Interviewer: An isoleucine sits among acidic residues on a helix of our target, the chromosome partitioning protein ParA from Gammaproteobacteria.

The target sequence is: MVKQVLNEQLESLHRTLKESPELDSETHELLLKIADDIAKLESNEAGSPELSDAVQEQVIRFEHEHPAIAAILRQLTDTLGRIGV

The starting minibinder, 91 residues long, is: SPGFRRRMEMLAELARRGFSVERIAEFLREIADRARRMSIEQLEAFRERAREILRPYRRRPPEPSELGLYYYWLIKAELLEEILEKKRAQQ

Folding the sequences together gives this model.
Amino acid sequence: MVKQVLNEQLESLHRTLKESPELDSETHELLLKIADDIAKLESNEAGSPELSDAVQEQVIRFEHEHPAIAAILRQLTDTLGRIGV
Amino acid sequence: SPGFRRRMEMLAELARRGFSVERIAEFLREIADRARRMSIEQLEAFRERAREILRPYRRRPPEPSELGLYYYWLIKAELLEEILEKKRAQQ
């Protein structure tokens, strides 16, 4: 159930990134890397504190200029917090 | 404390720029809670990460698009330093 929620949020992130061609390539790769790291999480392998911080950092970065990306990242942060990451 | 006042001033600047102060304070509380459970080695690694992110701004001011992230990391770095000092004093 939590894995299904994460997968839905990750699909939404990938879709939103494809619709955001104005992002520079380094930023695009960073967000895809974060999405990949989240996708590899299992219930027994808690994500690192570094991953949670990375997601929060991107919420702050995009909150002002890319609210759709920030909203998805906020949902991911909330979901990761529920599973203890 | 001097750290608290500085953090409040930086949060006020984020609010003026349109950022949700409530959300940022929530992130900082979560970071503080987690940091209190970390070893000194882990905290030192976190501090180095913050210094790395802030290092370019020693030579140039942040661009307008960077200001939100810049203030967030300044507040976070100050919080981590405070927690690290308290942990070292408890040894």

How do they meet?

Designer: That isoleucine is the target's I60, and the binder's I24, F27 and Y72 rest against it from helices 2 and 4. Every structure and binding outcome in this series of variants is computed, not measured.

Interviewer: Is the G18L variant a weaker or stronger partner for the target?

Designer: Weaker, the prediction suggests. The binder's G18 lies in a loop, grazing the target's H64, and with leucine the complex has no reliable arrangement. The loop may need glycine's small size or backbone freedom.

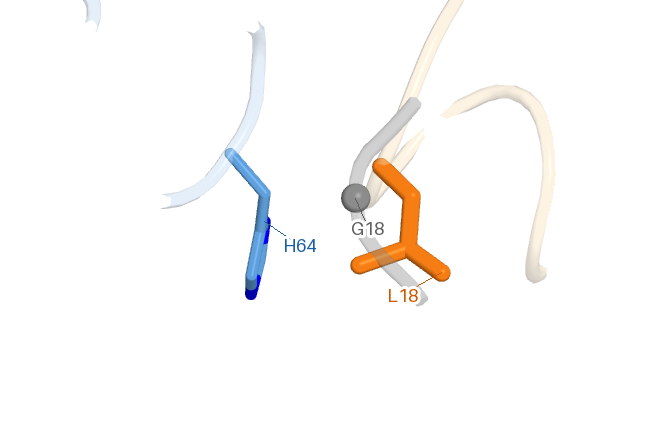
G18L laid onto the earlier design's pose near target H64, with the old side chain gray, the new one orange and target residues blue. Only one of the repeated predictions is pictured each time, with dashes for its possible hydrogen bonds; the text goes by what most predictions agree on, which may be fewer bonds.

Interviewer: Explain how R34F changes binding.

Designer: It sharply erodes predicted binding. R34, on binder helix 2, leans on the target's P49 and forms a salt bridge with its D53. The variant cannot be placed confidently, perhaps because an uncharged ring suits that acidic spot poorly.

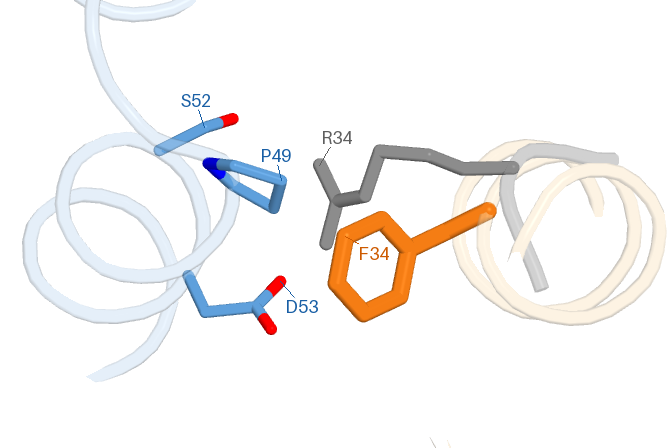
R34F laid onto the earlier design's pose, with target P49, S52 and D53.

Interviewer: Does R23E with I24M improve binding, or is the pair a liability?

Designer: It's a predicted liability. On helix 2, R23 pairs with the target's D78 while lying against its similarly charged R74, and I24 touches target I60. The variant has no dependable pose, and I can't assign the blame to either change.

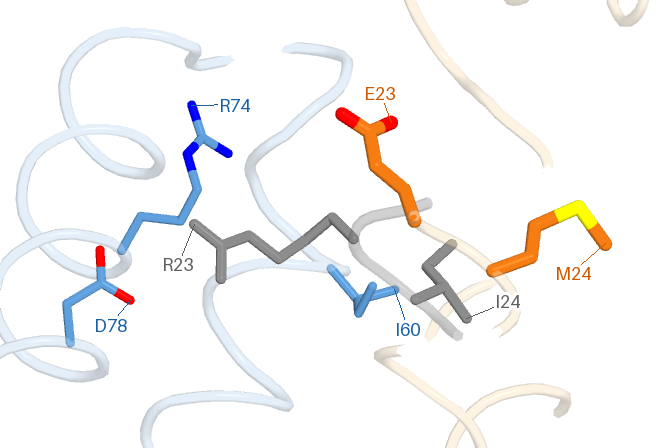
R23E and I24M laid onto the earlier design's pose, with target I60, R74 and D78.

Interviewer: Does F27S with S65E help or hurt?

Designer: It hurts, as modelled. F27 covers the target's Q56, V59, I60 and T77, while S65, on helix 4, skims its E65. The variant's placement is uncertain. Losing the ring or bringing like charges together could be responsible, but this trial doesn't separate them.

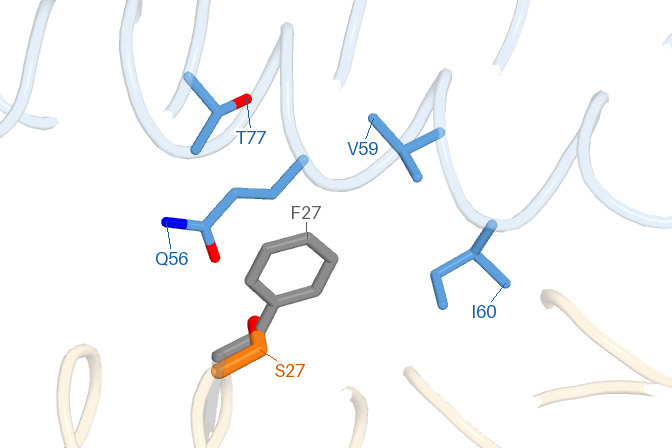
F27S laid onto the earlier design's pose, with target Q56, V59, I60 and T77.

Interviewer: If F19H were made, would you call the result a stronger or weaker binder?

Designer: Neither; the prediction is comparable to before. The loop residue F19 rests on the target's H64. Histidine keeps that contact, reaches target I60 and hydrogen-bonds to E63, without a net benefit. The starting design remains the baseline.

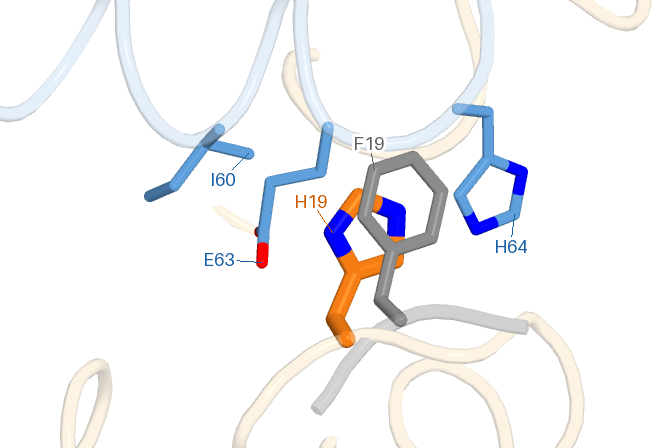
F19H with target I60, E63 and H64.

Interviewer: Is the R23T variant a weaker or stronger partner?

Designer: Stronger, by prediction. Threonine gives up the salt bridge to the target's D78 but hydrogen-bonds to its R74, which also gains a salt bridge from the binder's E26. A short, neutral side chain plausibly accommodates R74 better than another arginine does. R23T joins the baseline.

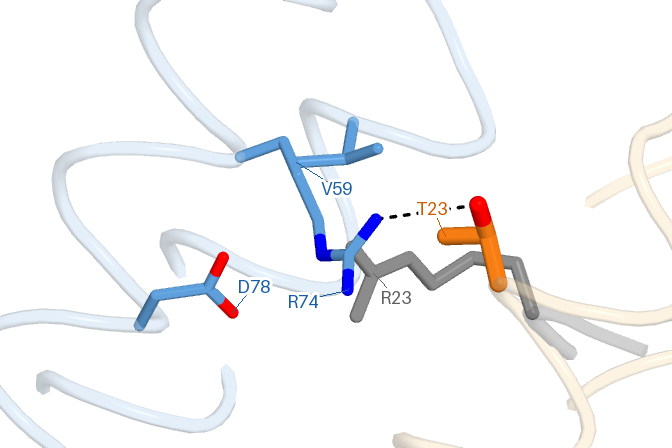
R23T with target V59, R74 and D78.

Interviewer: Briefly, how does F27V change binding?

Designer: It severely erodes modelled binding. In this baseline, F27 spans the target's Q56, V59, I60, R74 and T77, and with valine no convincing pose emerges. Valine's branching next to the backbone may suit helix 2 poorly, and the lost coverage may matter in this design.

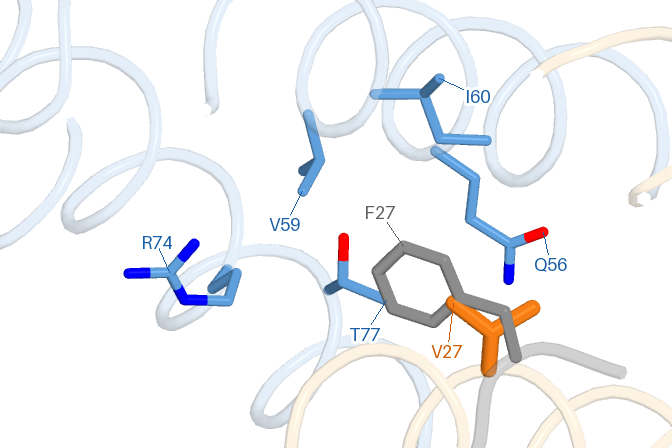
F27V with target Q56, V59, I60, R74 and T77.

Interviewer: Does W73R improve binding, or is it a liability?

Designer: It improves predicted binding. On helix 4, tryptophan lies against the target's E57, whereas arginine forms a salt bridge with it. The binder's R49 meanwhile switches from target E57 to E50. Each acid now has an arginine partner, which probably explains the gain. W73R is carried forward.

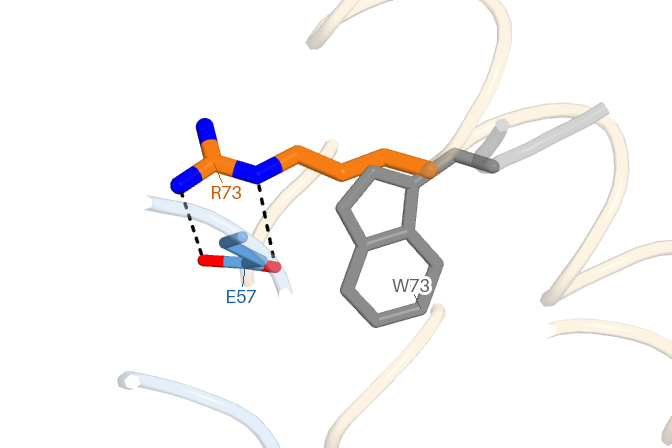
W73R with target E57.

Interviewer: Does F27Y together with G68P help or hurt?

Designer: It helps, as computed. Tyrosine keeps the ring's contacts with the target's Q56, V59 and I60. On helix 4, G68 only brushes target I60, and proline brushes H64 too. The binder's L69 gains contact with target R61, while its G18 loses a backbone hydrogen bond to H64. These shifts don't clearly explain the gain, and neither change can take sole credit. Both enter the baseline.

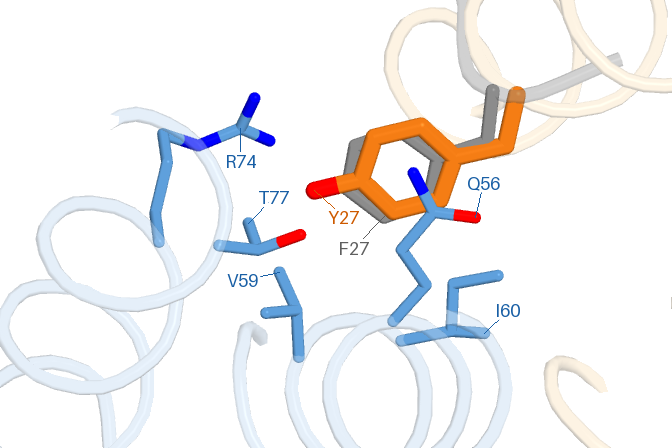
F27Y with target Q56, V59, I60, R74 and T77.

Interviewer: With T23K, would you call the binder stronger or weaker?

Designer: Neither; expected binding is much as before. Threonine hydrogen-bonds to the target's E63 and R74, while lysine simply lies against R74. Since lysine is tolerated, charge repulsion alone seems not to explain threonine's advantage over arginine. T23 stays.

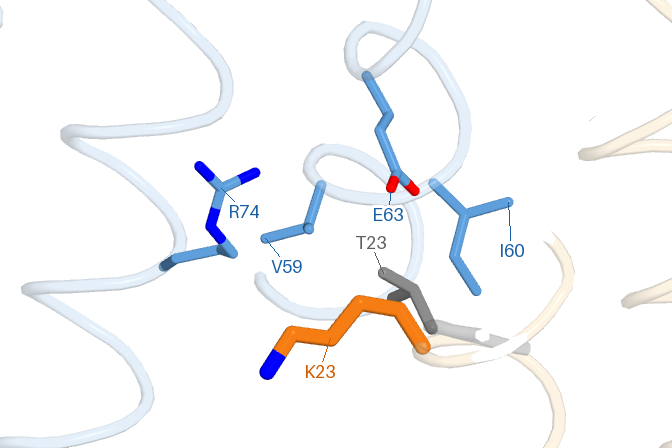
T23K with target V59, I60, E63 and R74.

Interviewer: Is the Y27A variant a weaker or stronger partner?

Designer: Apparently neither, in the prediction. Alanine keeps contact with the target's Q56 but loses V59 and I60, while the binder's I31 and M38 pick up target D53 and P49. So this baseline can do without the ring. Alanine may fit the helix better than valine, or the intervening changes may make the interface more forgiving. Y27 is retained.

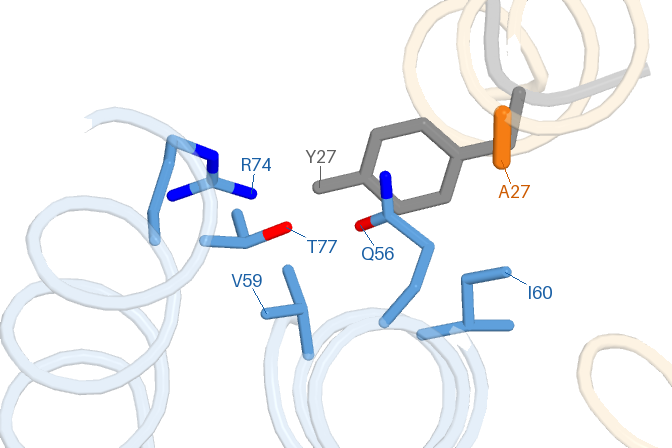
Y27A with target Q56, V59, I60, R74 and T77.

Interviewer: What does F46L do to binding?

Designer: It leaves predicted binding as is. Either side chain on helix 3 only grazes the target's D53, so there seems little to gain or lose. The baseline keeps F46.

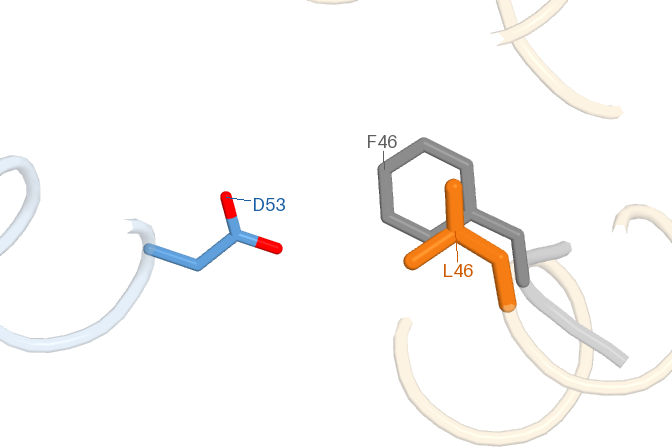
F46L with target D53.

Interviewer: Is S65V an improvement or a liability?

Designer: Neither; it's computed to be neutral. Valine sits more closely against the target's E65 than serine does, but a nonpolar group presumably offers that acid little. The binder keeps S65.

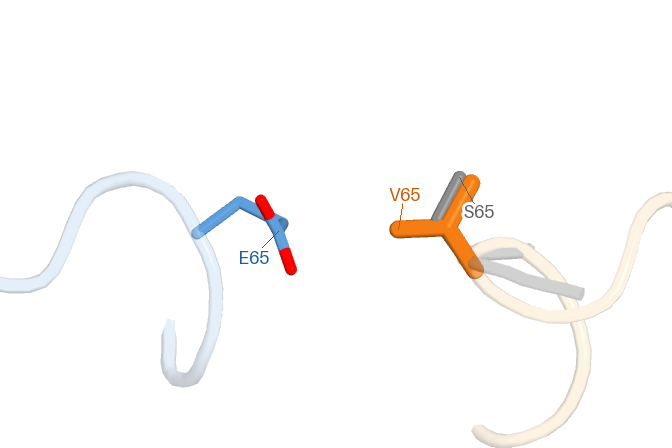
S65V with target E65.

Interviewer: Does R49K help or hurt?

Designer: Neither, as modelled. Both side chains reach from helix 3 to form a salt bridge with the target's E50, suggesting that either positive group serves. R49 remains.

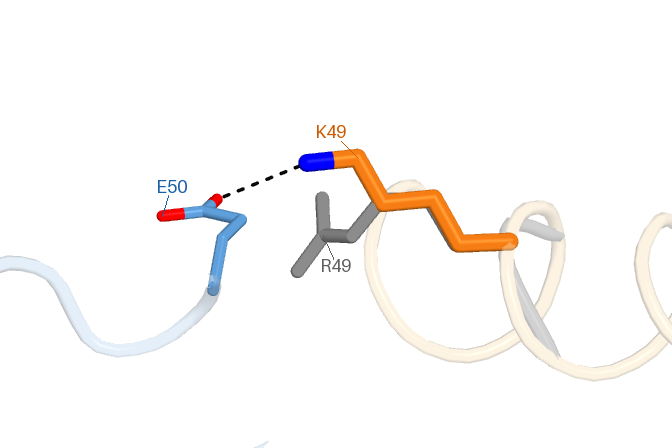
R49K with target E50.

Interviewer: If F19H were made on the present baseline, would the binder be stronger or weaker?

Designer: Neither; it's predicted to be comparable. Phenylalanine rests on the target's H64, and this time histidine finds no lasting contact. That packing seems dispensable here, though the baseline keeps F19.

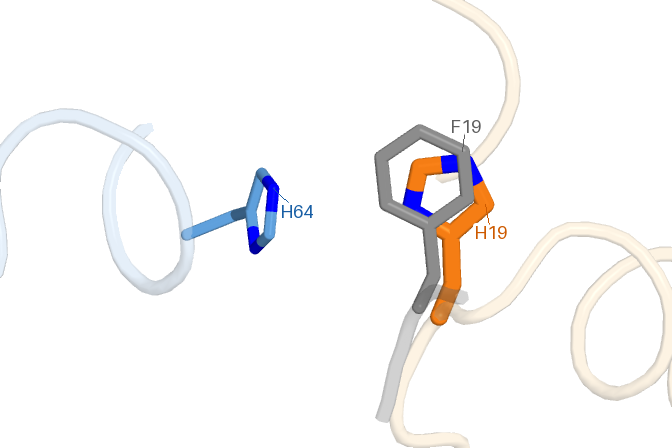
F19H with target H64.

Interviewer: Is the L69S variant a weaker or stronger partner?

Designer: Neither, it appears from the prediction. L69, on helix 4, lies against the target's E57 and R61, whereas serine only skims its I60 and R61. The binder's K76 gains a salt bridge to target E57, and its R34 loses the one to D53. These shifts may balance out, and L69 stays.

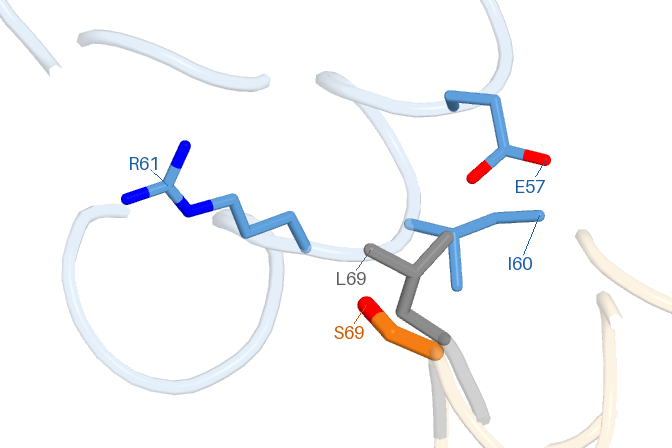
L69S with target E57, I60 and R61.

Interviewer: Which design comes out best overall?

Designer: The one carrying R23T, F27Y, G68P and W73R. It is predicted to bind far better than the start, with a confidently modelled interface.

Its sequence is: SPGFRRRMEMLAELARRGFSVETIAEYLREIADRARRMSIEQLEAFRERAREILRPYRRRPPEPSELPLYYYRLIKAELLEEILEKKRAQQ

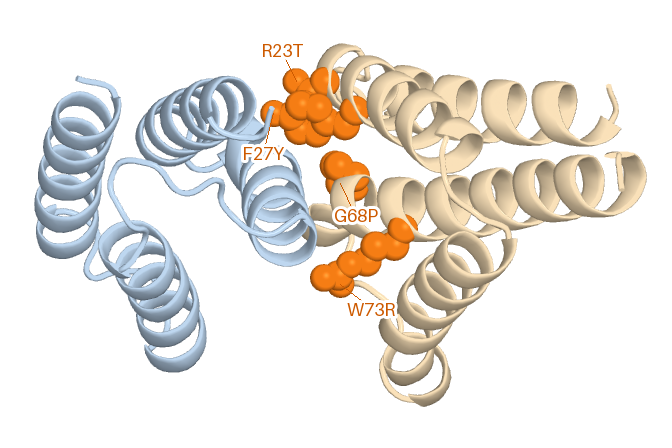
The whole final complex, with the target pale blue, the binder pale orange and side chains that differ from the start as orange spheres.

Interviewer: What does this target want from a binder?

Designer: The predictions favor nonpolar packing around the target's I60, supplied by the binder's I24, Y27 and Y72, with complementary charges nearby. The binder's R34, R49 and R73 meet the target's D53, E50 and E57, respectively. Arginine is preferred to tryptophan at 73, and lysine serves equally at 49. Opposite the target's R74, they favor threonine over arginine at binder position 23, with E26 supplying a negative charge. Y27 and P68 are supported only as a pair, while positions 19, 46, 65 and 69 tolerate the single changes tried.

They argue against leucine at binder position 18 and especially phenylalanine at 34, although several later variants lose R34's salt bridge at no evident cost. Valine at 27 also fares very poorly, even though alanine is tolerated on a later baseline. R23E with I24M, and F27S with S65E, are both combinations to avoid.